The surface covered by this antibody Fv lay mostly on the strands and adjoining loops of a phage head-tail adaptor from a marine sediment metagenome. It was rich in arginines, with aromatic and aliphatic side chains among them.

Target sequence: MGISTRFLNRDVEVKRLTYSGTPKKGVFGVVATFKGYLRPLTEVQASANGFQFGQGFSLLADESADIKESDEITIEGKKYKVQGVANHDRGGLQHKRAILSLPEKQ

Starting Fv: VH: EVQLVESGGGLVQPGGSLRLSCAASGFTISDYSIHWVRQAPGKGLEWVAEFDPDDDDTYYADSVKGRFTISADTSKNTAYLQMNSLRAEDTAVYYCARDVLRVGPSGIVRALQYWGQGTLVTVSS VL: DIQMTQSPSSLSASVGDRVTITCRASQSIDYALAWYQQKPGKAPKLLIYSASTLQSGVPSRFSGSRSGTDFTLTISSLQPEDFATYYCQQTDSDSWTFGQGTKVEIK

Predicted structure:
């Protein structure tokens, strides 16, 4: 299978480990949803981030998107791991760019 | 006023090289993605490449990967297309264009909003 | 790559006619579609983006619509300056693709 198509304006679901209670207990659950644009990393970009080509992606989202390093992302049923998030500015219009990887096979 | 002016086209033999320039005015190129789109004589439009200023990412059509390199020089407000190993099928008018790319809470919009007038590249023996 | 199949390849029409041009995507592209007008010897001009949003300065006789993977550009009353070639373009994937174009000619 070779789906090379990337989709703009897709629903992004974010899951995160949070801690609460006494004693503190980790709960892994949905913390946000927002629209995002998923784009594959080039071979050079994937290598620079320690991925094999085809295993890394970037995600563009609004500055208000609640996405953080180590989050689990679901886009149209496929899961990704957030490896990092950077803020960018295009002439005063701030946005987020996240680097995603596919999870290890199981 | 947004303006894009292409230059550097000409006649070149197969296997040769050319560098096209896209001089931008009325906006800062580091704020927008710049694309190259080509049109062979009497034919339709074909997307060629994108330079995304977010982390200087580049993207290419399969037909040009490994032969063409898109780049930008923000100090000159100019984008470039380095074309190597040219083939007859690369003969076309080459346009540069500015992507509207807007990111917001309701999603992302993309389209080629402003275009230059094009520069002709002819690859012929 | 996403294939964009545009039809018809050409049409003849008179000033005042209602003209429709169709573009079909080979897979879902949501609303990520643009329409361009190109006159001979000139660069393309953006008419519509996001399937139905009119670009600033484009006359209101132009409109766009979506039904699934089928997209339509409509010119409600053709004017002399509208004789041109029209292209659709998907903007959903990084390998952007255009339809093959529709030439609108005077009858």
């Amino acid at each position: 299978m070779g789906i090379s198509t990337r989709f703009l304006n897709r629903d992004v679901e974010v899951k995160r480990l949070t801690y609460s209670g006494t004693p503190k207990k980790g709960v892994f659950g949905v913390v946000a949803t927002f629209k995002g644009y998923l784009r594959p990393l080039t071979e050079v970009q994937a290598s620079a981030n320690g991925f094999q080509f085809g295993q890394g992606f970037s995600l563009l989202a609004d500055e208000s998107a609640d996405i953080k390093e180590s989050d689990e992302i679901t886009i149209e049923g496929k899961k990704y791991k957030v490896q990092g998030v950077a803020n960018h500015d295009r002439g005063g219009l701030q946005h987020k760019r996240a680097i995603l990887s596919l999870p290890e096979k199981q | 006023e947004v303006q894009l002016v292409e230059s550097g086209g000409g006649l070149v033999q197969p296997g040769g090289s050319l560098r096209l320039s896209c001089a931008a005015s009325g906006f800062t190129i580091s704020d927008y993605s710049i694309h190259w789109v080509r049109q062979a004589p009497g034919k339709g439009l074909e997307w060629v490449a994108e330079f995304d200023p977010d982390d200087d990412d580049t993207y290419y059509a399969d037909s040009v990967k490994g032969r063409f390199t898109i780049s930008a020089d923000t100090s000159k407000n100019t984008a470039y297309l380095q074309m190597n190993s040219l083939r007859a099928e690369d003969t076309a008018v080459y346009y540069c264009a500015r992507d509207v790319l807007r990111v917001g809470p309701s999603g992302i919009v993309r389209a080629l909003q402003y275009w230059g007038q094009g520069t002709l590249v002819t690859v012929s023996s | 790559d996403i294939q964009m199949t545009q039809s018809p390849s050409s049409l003849s029409a008179s000033v005042g006619d209602r003209v429709t041009i169709t573009c079909r995507a080979s897979q879902s592209i949501d609303y990520a579609l643009a329409w361009y007008q190109q006159k001979p010897g000139k660069a393309p001009k953006l008419l519509i983006y996001s399937a139905s949003t009119l670009q600033s300065g484009v006359p209101s006789r132009f409109s766009g619509s979506r039904s699934g993977t089928d997209f339509t550009l409509t010119i409600s009353s053709l004017q002399p300056e509208d004789f041109a070639t029209y292209y659709c373009q998907q903007t959903d994937s990084d390998s952007w693709t255009f339809g093959q174009g529709t030439k609108v000619e005077i009858k």

All structures and binding outcomes were computational estimates, and none was measured. Binder residues carry H: for the heavy chain or L: for the light, numbered sequentially rather than by an antibody scheme, and target residues have no prefix. Each design was made from and compared with the parent, the best design up to that point.

The first design, H:S33N/D54N/D55N, had a negative predicted effect. In the parent's CDR-H2, H:Asp54 formed a salt bridge with Arg90 and H:Asp55 with Arg97, while H:Ser33 in CDR-H1 only grazed Arg90. Asparagine keeps the shape of aspartate without its charge, so weaker attraction was a plausible cause, though the variant could not be placed reliably and no edit was isolated.

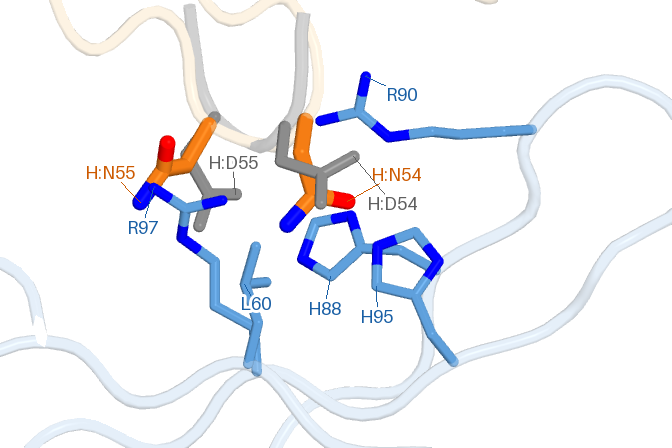
H:D54N/D55N laid onto the parent's pose near His88, Arg90, His95 and Arg97, with old side chains gray, new ones orange and target residues blue. These views use one predicted model apiece and draw its polar contacts as dashes; only those that persist from model to model count as bonds in the text.

For L:D94R in CDR-L3, the predicted effect was negative. L:Asp94 had paired with Arg39, and the variant had no dependable pose. Placing a positive charge beside that arginine probably turned attraction into repulsion.

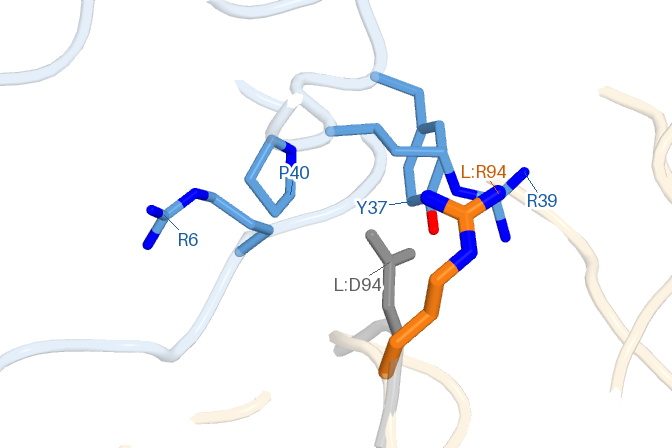
L:D94R laid onto the parent's pose beside Arg6, Tyr37 and Arg39.

H:S106E/R110L, in CDR-H3, gave a strongly negative predicted effect. H:Ser106 had hardly reached Lys35, whereas H:Arg110 lay against Leu8 and hydrogen-bonded to Tyr37, despite sitting near the like charge of Arg39. Leucine cannot make that bond, which may have mattered, but the pose was uncertain and the glutamate could also have contributed.

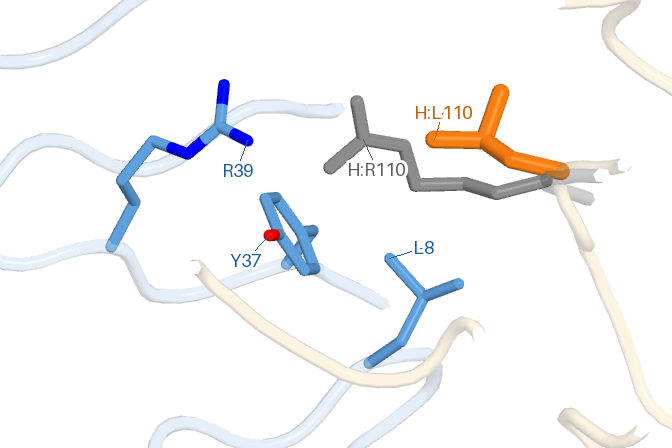
H:R110L laid onto the parent's pose near Leu8, Tyr37 and Arg39.

With H:Y59Q/V103I, the predicted effect was positive, and both edits were carried forward. In CDR-H3, H:Val103 had touched Ala61 and His95, and isoleucine extended that contact to Leu60 and Leu93, apparently filling a hydrophobic patch better. In CDR-H2, H:Gln59 rested on Arg6, where the tyrosine had lain against Arg39 and Thr42. Nearby hydrogen bonds also rearranged, and neither edit could be credited alone.

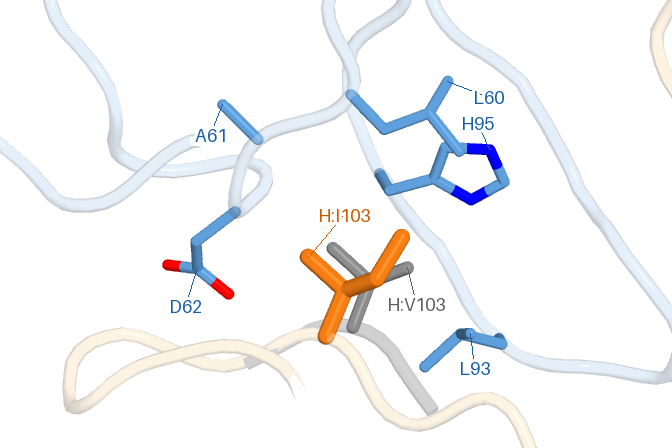
H:V103I among Leu60, Ala61, Leu93 and His95.

The CDR-H3 edits H:L101Y/G104L/I108V had a positive predicted effect and gave the next parent. H:Leu101 had contacted only Arg90, but tyrosine also reached Tyr37 and Leu60 and hydrogen-bonded to Arg39. A ring with a polar tip seemed well matched to that mixed surface, although its share of the gain was unknown. H:Val108 gave up contact with Lys35 and Gly36 but kept Leu8, Tyr37 and the backbone hydrogen bond to Asn9. H:Leu104, like the glycine, only brushed Asp62.

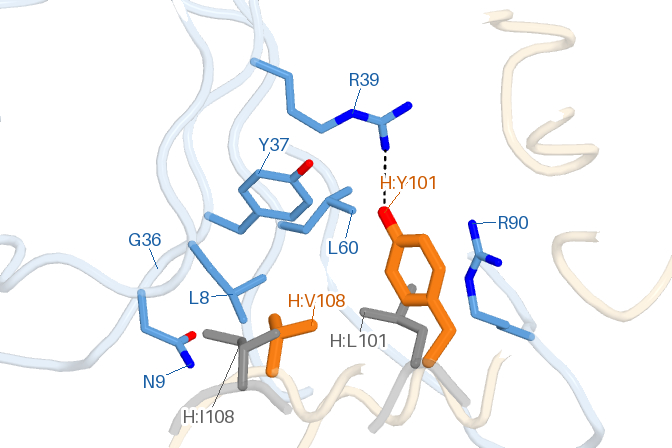
H:L101Y/I108V with Leu8, Asn9, Tyr37, Arg39, Leu60 and Arg90.

H:D57E/V108Y with L:D94L was strongly negative in its predicted effect. In the parent, H:Asp57 of CDR-H2 formed salt bridges with Arg6 and Arg39, H:Val108 sat against Leu8 and Tyr37, and L:Asp94 touched Arg6. Tyrosine might have crowded the valine's site, or the longer glutamate misplaced its charge, but no reliable pose was available to tell.

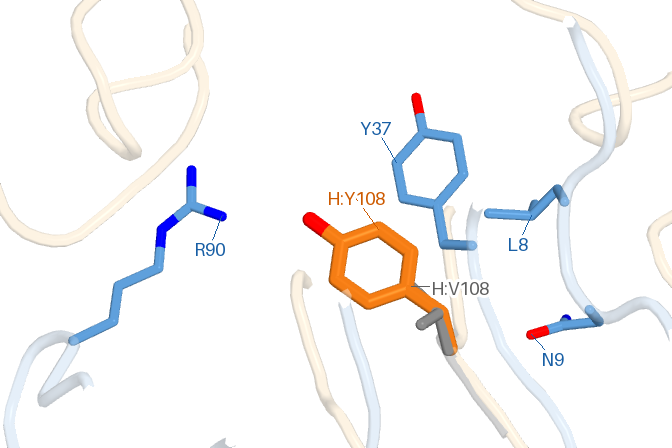
H:V108Y near Leu8, Asn9, Tyr37 and Arg90.

The predicted effect of H:L104K was negative. Lysine stayed at the fringe of Asp62, as leucine had, and formed no salt bridge. The contacts did not explain the loss, though added positive charge may have been unwelcome near such a basic surface.

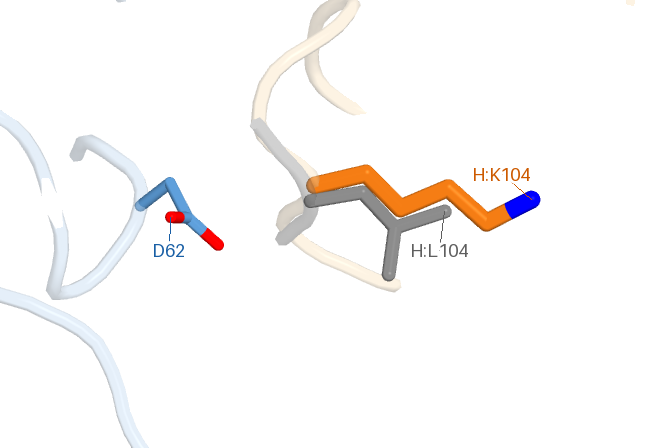
H:L104K beside Asp62.

H:P53D/Q59D/I103Q produced a large negative predicted effect. In CDR-H2, H:Asp59 gained a salt bridge to Arg6, which the glutamine had by then only skimmed, while H:Asp53 made no lasting contact where proline had grazed Arg90. H:Gln103 kept Ala61 and His95 but exchanged Leu60 for Asp62, and L:Asp94 lost touch with Arg6. A polar amide on the hydrophobic patch, or loss of the proline's rigidity, may have outweighed the new ion pair.

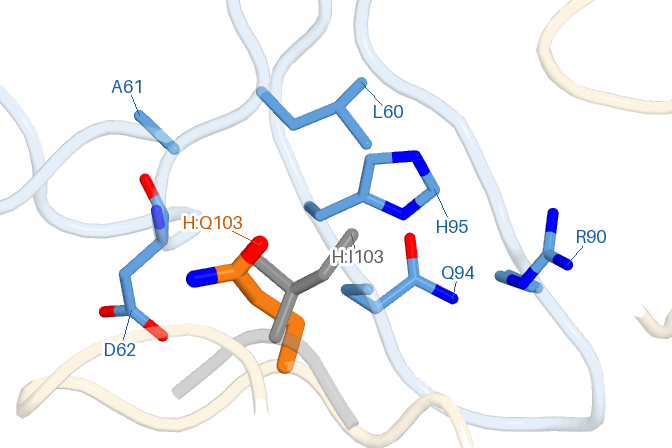
H:I103Q near Leu60, Ala61, Asp62 and His95.

For H:S33T, the predicted effect was negative. Threonine preserved the hydrogen bond that serine made to Arg90 in this parent, and H:Asp54 even regained its salt bridge to that arginine. Nothing in the contacts accounted for the decline.

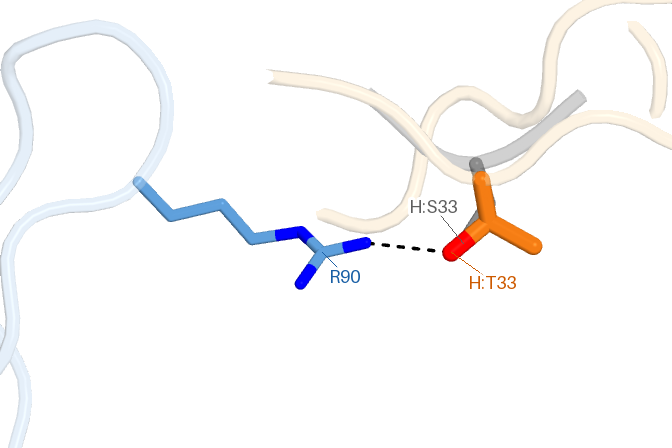
H:S33T next to Arg90.

H:D54P had a positive predicted effect and joined the parent. The aspartate had been hydrogen-bonding to His88, whereas proline lay against Arg90, and H:Asp52 lost its salt bridge to Arg39. Proline may have steadied the CDR-H2 turn while offering a nonpolar surface to the arginine side chain. This single edit showed that the position did not need an acid in this parent.

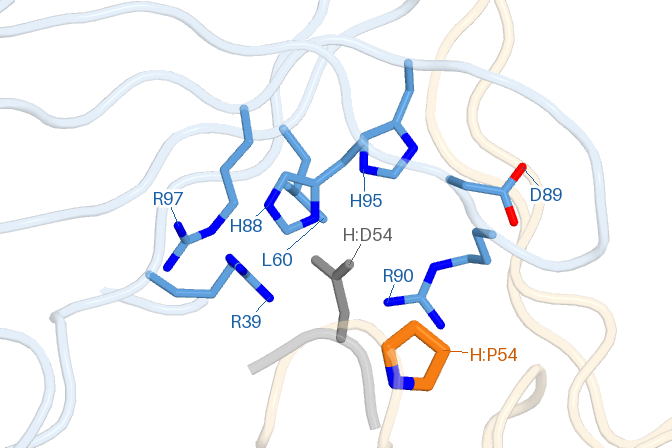
H:D54P near Arg39, His88, Arg90 and His95.

With H:S106K, the predicted effect was negative. Lysine, like serine, scarcely touched Lys35. Elsewhere the backbone of H:Pro54 gained a hydrogen bond to His88, but L:Asp92 in CDR-L3 lost its hydrogen bonding to the Leu8 backbone. That indirect loss, or the extra positive charge, could have been responsible.

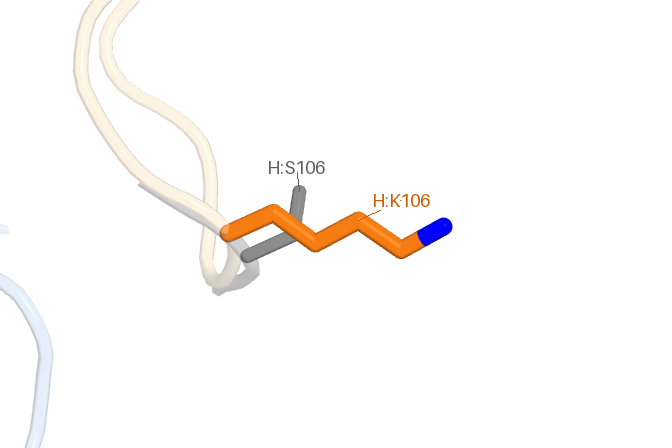
H:S106K, with no target residue close enough to be drawn.

H:D57Y gave a negative predicted effect. The aspartate's salt bridge to Arg6 was replaced by tyrosine contacts with Arg39 and Thr42. H:Gln59 also lost contact with Arg6, and H:Arg110 came close to Arg39. The new packing apparently did not repay a weaker hold on Arg6 and the approach of like charges.

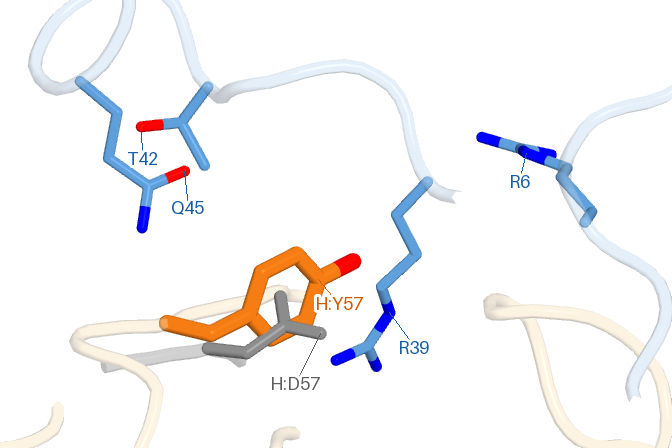
H:D57Y among Arg6, Arg39, Thr42 and Gln45.

The predicted effect of L:D30Y/D94P was positive, and the pair was kept. In CDR-L1, L:Asp30 had barely reached Asn9, while tyrosine lay against Arg10. L:Pro94 gave up the aspartate's salt bridge to Arg6 and settled against Phe7, a suitable partner for its nonpolar ring. Arg6 left H:Asp57 and H:Gln59 and instead hydrogen-bonded to L:Gln27 and the backbone of L:Ser28. H:Tyr101 recovered its bond to Arg39, while H:Val108 lost Leu8. The gain may have reflected this wider rearrangement as much as either side chain.

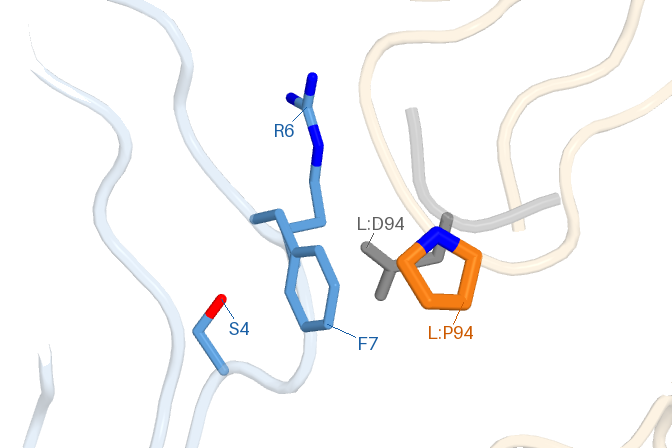
L:D94P beside Ser4, Arg6 and Phe7.

For H:V108W with L:I29D/T91F, the predicted effect was strongly negative, and the pose shifted. Tryptophan kept the valine's contacts with Asn9 and Tyr37 and spread onto Leu8, Leu60, Leu93 and His95, while H:Ile103 lost Leu60, Ala61 and His95. The large ring seemed to displace its neighbour, and new salt bridges from H:Asp52 and H:Asp57 to Arg39 did not compensate. The light-chain positions had little or no target contact before or after, though those edits could have disturbed their own loops.

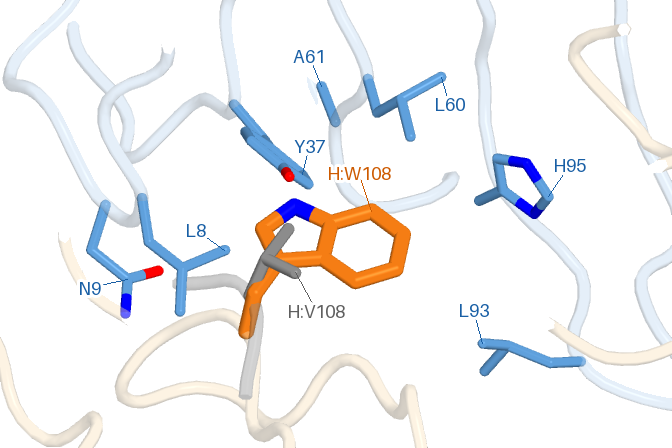
H:V108W with Tyr37, Leu60, Ala61, Leu93 and His95.

H:D56F with L:Y30N was neutral in its predicted effect, so the parent stayed. H:Phe56 in CDR-H2 remained as marginal to Gln45 as the aspartate had been. L:Asn30 traded the tyrosine's packing on Arg10 for a hydrogen bond to the Asn9 backbone, and the H:Pro54 backbone gained one to Arg97. These exchanges suggested that the tyrosine was replaceable.

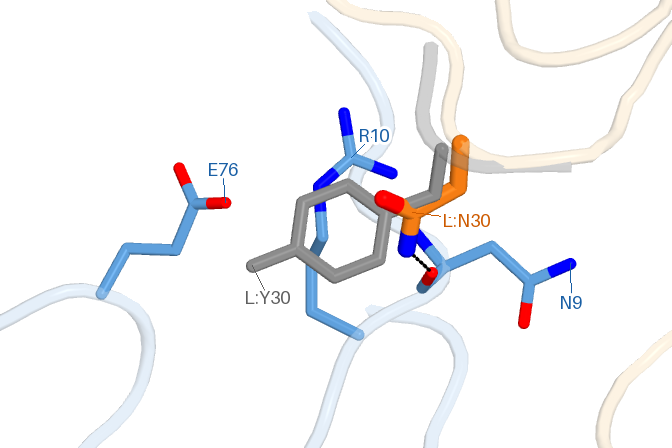
L:Y30N near Asn9, Arg10 and Glu76.

The best design overall was the one produced by L:D30Y/D94P, which also carried H:D54P/Y59Q/L101Y/V103I/G104L/I108V. Its interface was modelled with confidence, and its predicted binding was far better than that of the starting Fv.

Its sequence: VH: EVQLVESGGGLVQPGGSLRLSCAASGFTISDYSIHWVRQAPGKGLEWVAEFDPPDDDTQYADSVKGRFTISADTSKNTAYLQMNSLRAEDTAVYYCARDVYRILPSGVVRALQYWGQGTLVTVSS VL: DIQMTQSPSSLSASVGDRVTITCRASQSIYYALAWYQQKPGKAPKLLIYSASTLQSGVPSRFSGSRSGTDFTLTISSLQPEDFATYYCQQTDSPSWTFGQGTKVEIK

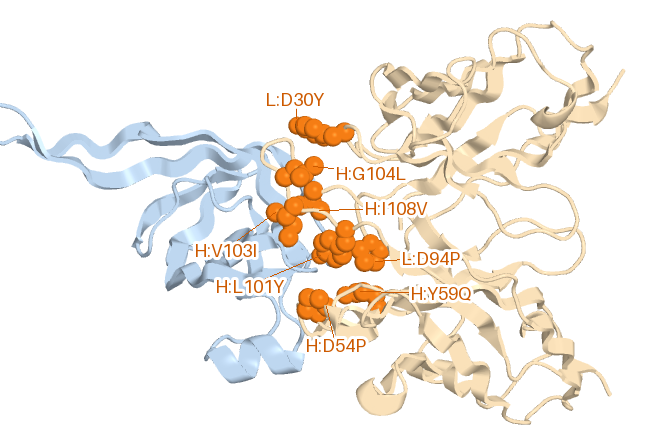
The whole final complex, with the target pale blue, the binder pale orange and side chains that differ from the start as orange spheres.

Taken together, the predictions favored well-placed acids facing the target's arginines. In the best design, H:Asp52 paired with Arg90, H:Asp55 with Arg39, Arg90 and Arg97, and L:Asp92 with Arg6 and Arg10. Acids were not needed everywhere, since H:Pro54 against Arg90 and L:Pro94 against Phe7 both replaced aspartates. Around L:Pro94, L:Trp96 also covered Phe7, while L:Gln27 and L:Ser28 supplied hydrogen bonds to Arg6.

In CDR-H3, the favored arrangement had an aromatic ring with a hydroxyl, H:Tyr101, spanning Tyr37, Arg39, Leu60 and Arg90, and a branched hydrophobe, H:Ile103, on Leu60, Ala61 and His95. Compact H:Val108 sat against Tyr37 with its backbone bonded to Asn9, and H:Arg110 hydrogen-bonded to Tyr37. Most of these preferences came from combined edits or unchanged residues, so they were less certain than the preference for H:Pro54.

The predictions most directly disfavored new positive charges in place of L:Asp94, H:Leu104 or H:Ser106, along with tyrosine for H:Asp57 and threonine for H:Ser33. With less certainty, they argued against a bulky ring in place of H:Val108, a polar replacement for H:Ile103 and removal of H:Arg110. An added salt bridge was not enough to improve predicted binding when the packing around Leu60 was lost with it.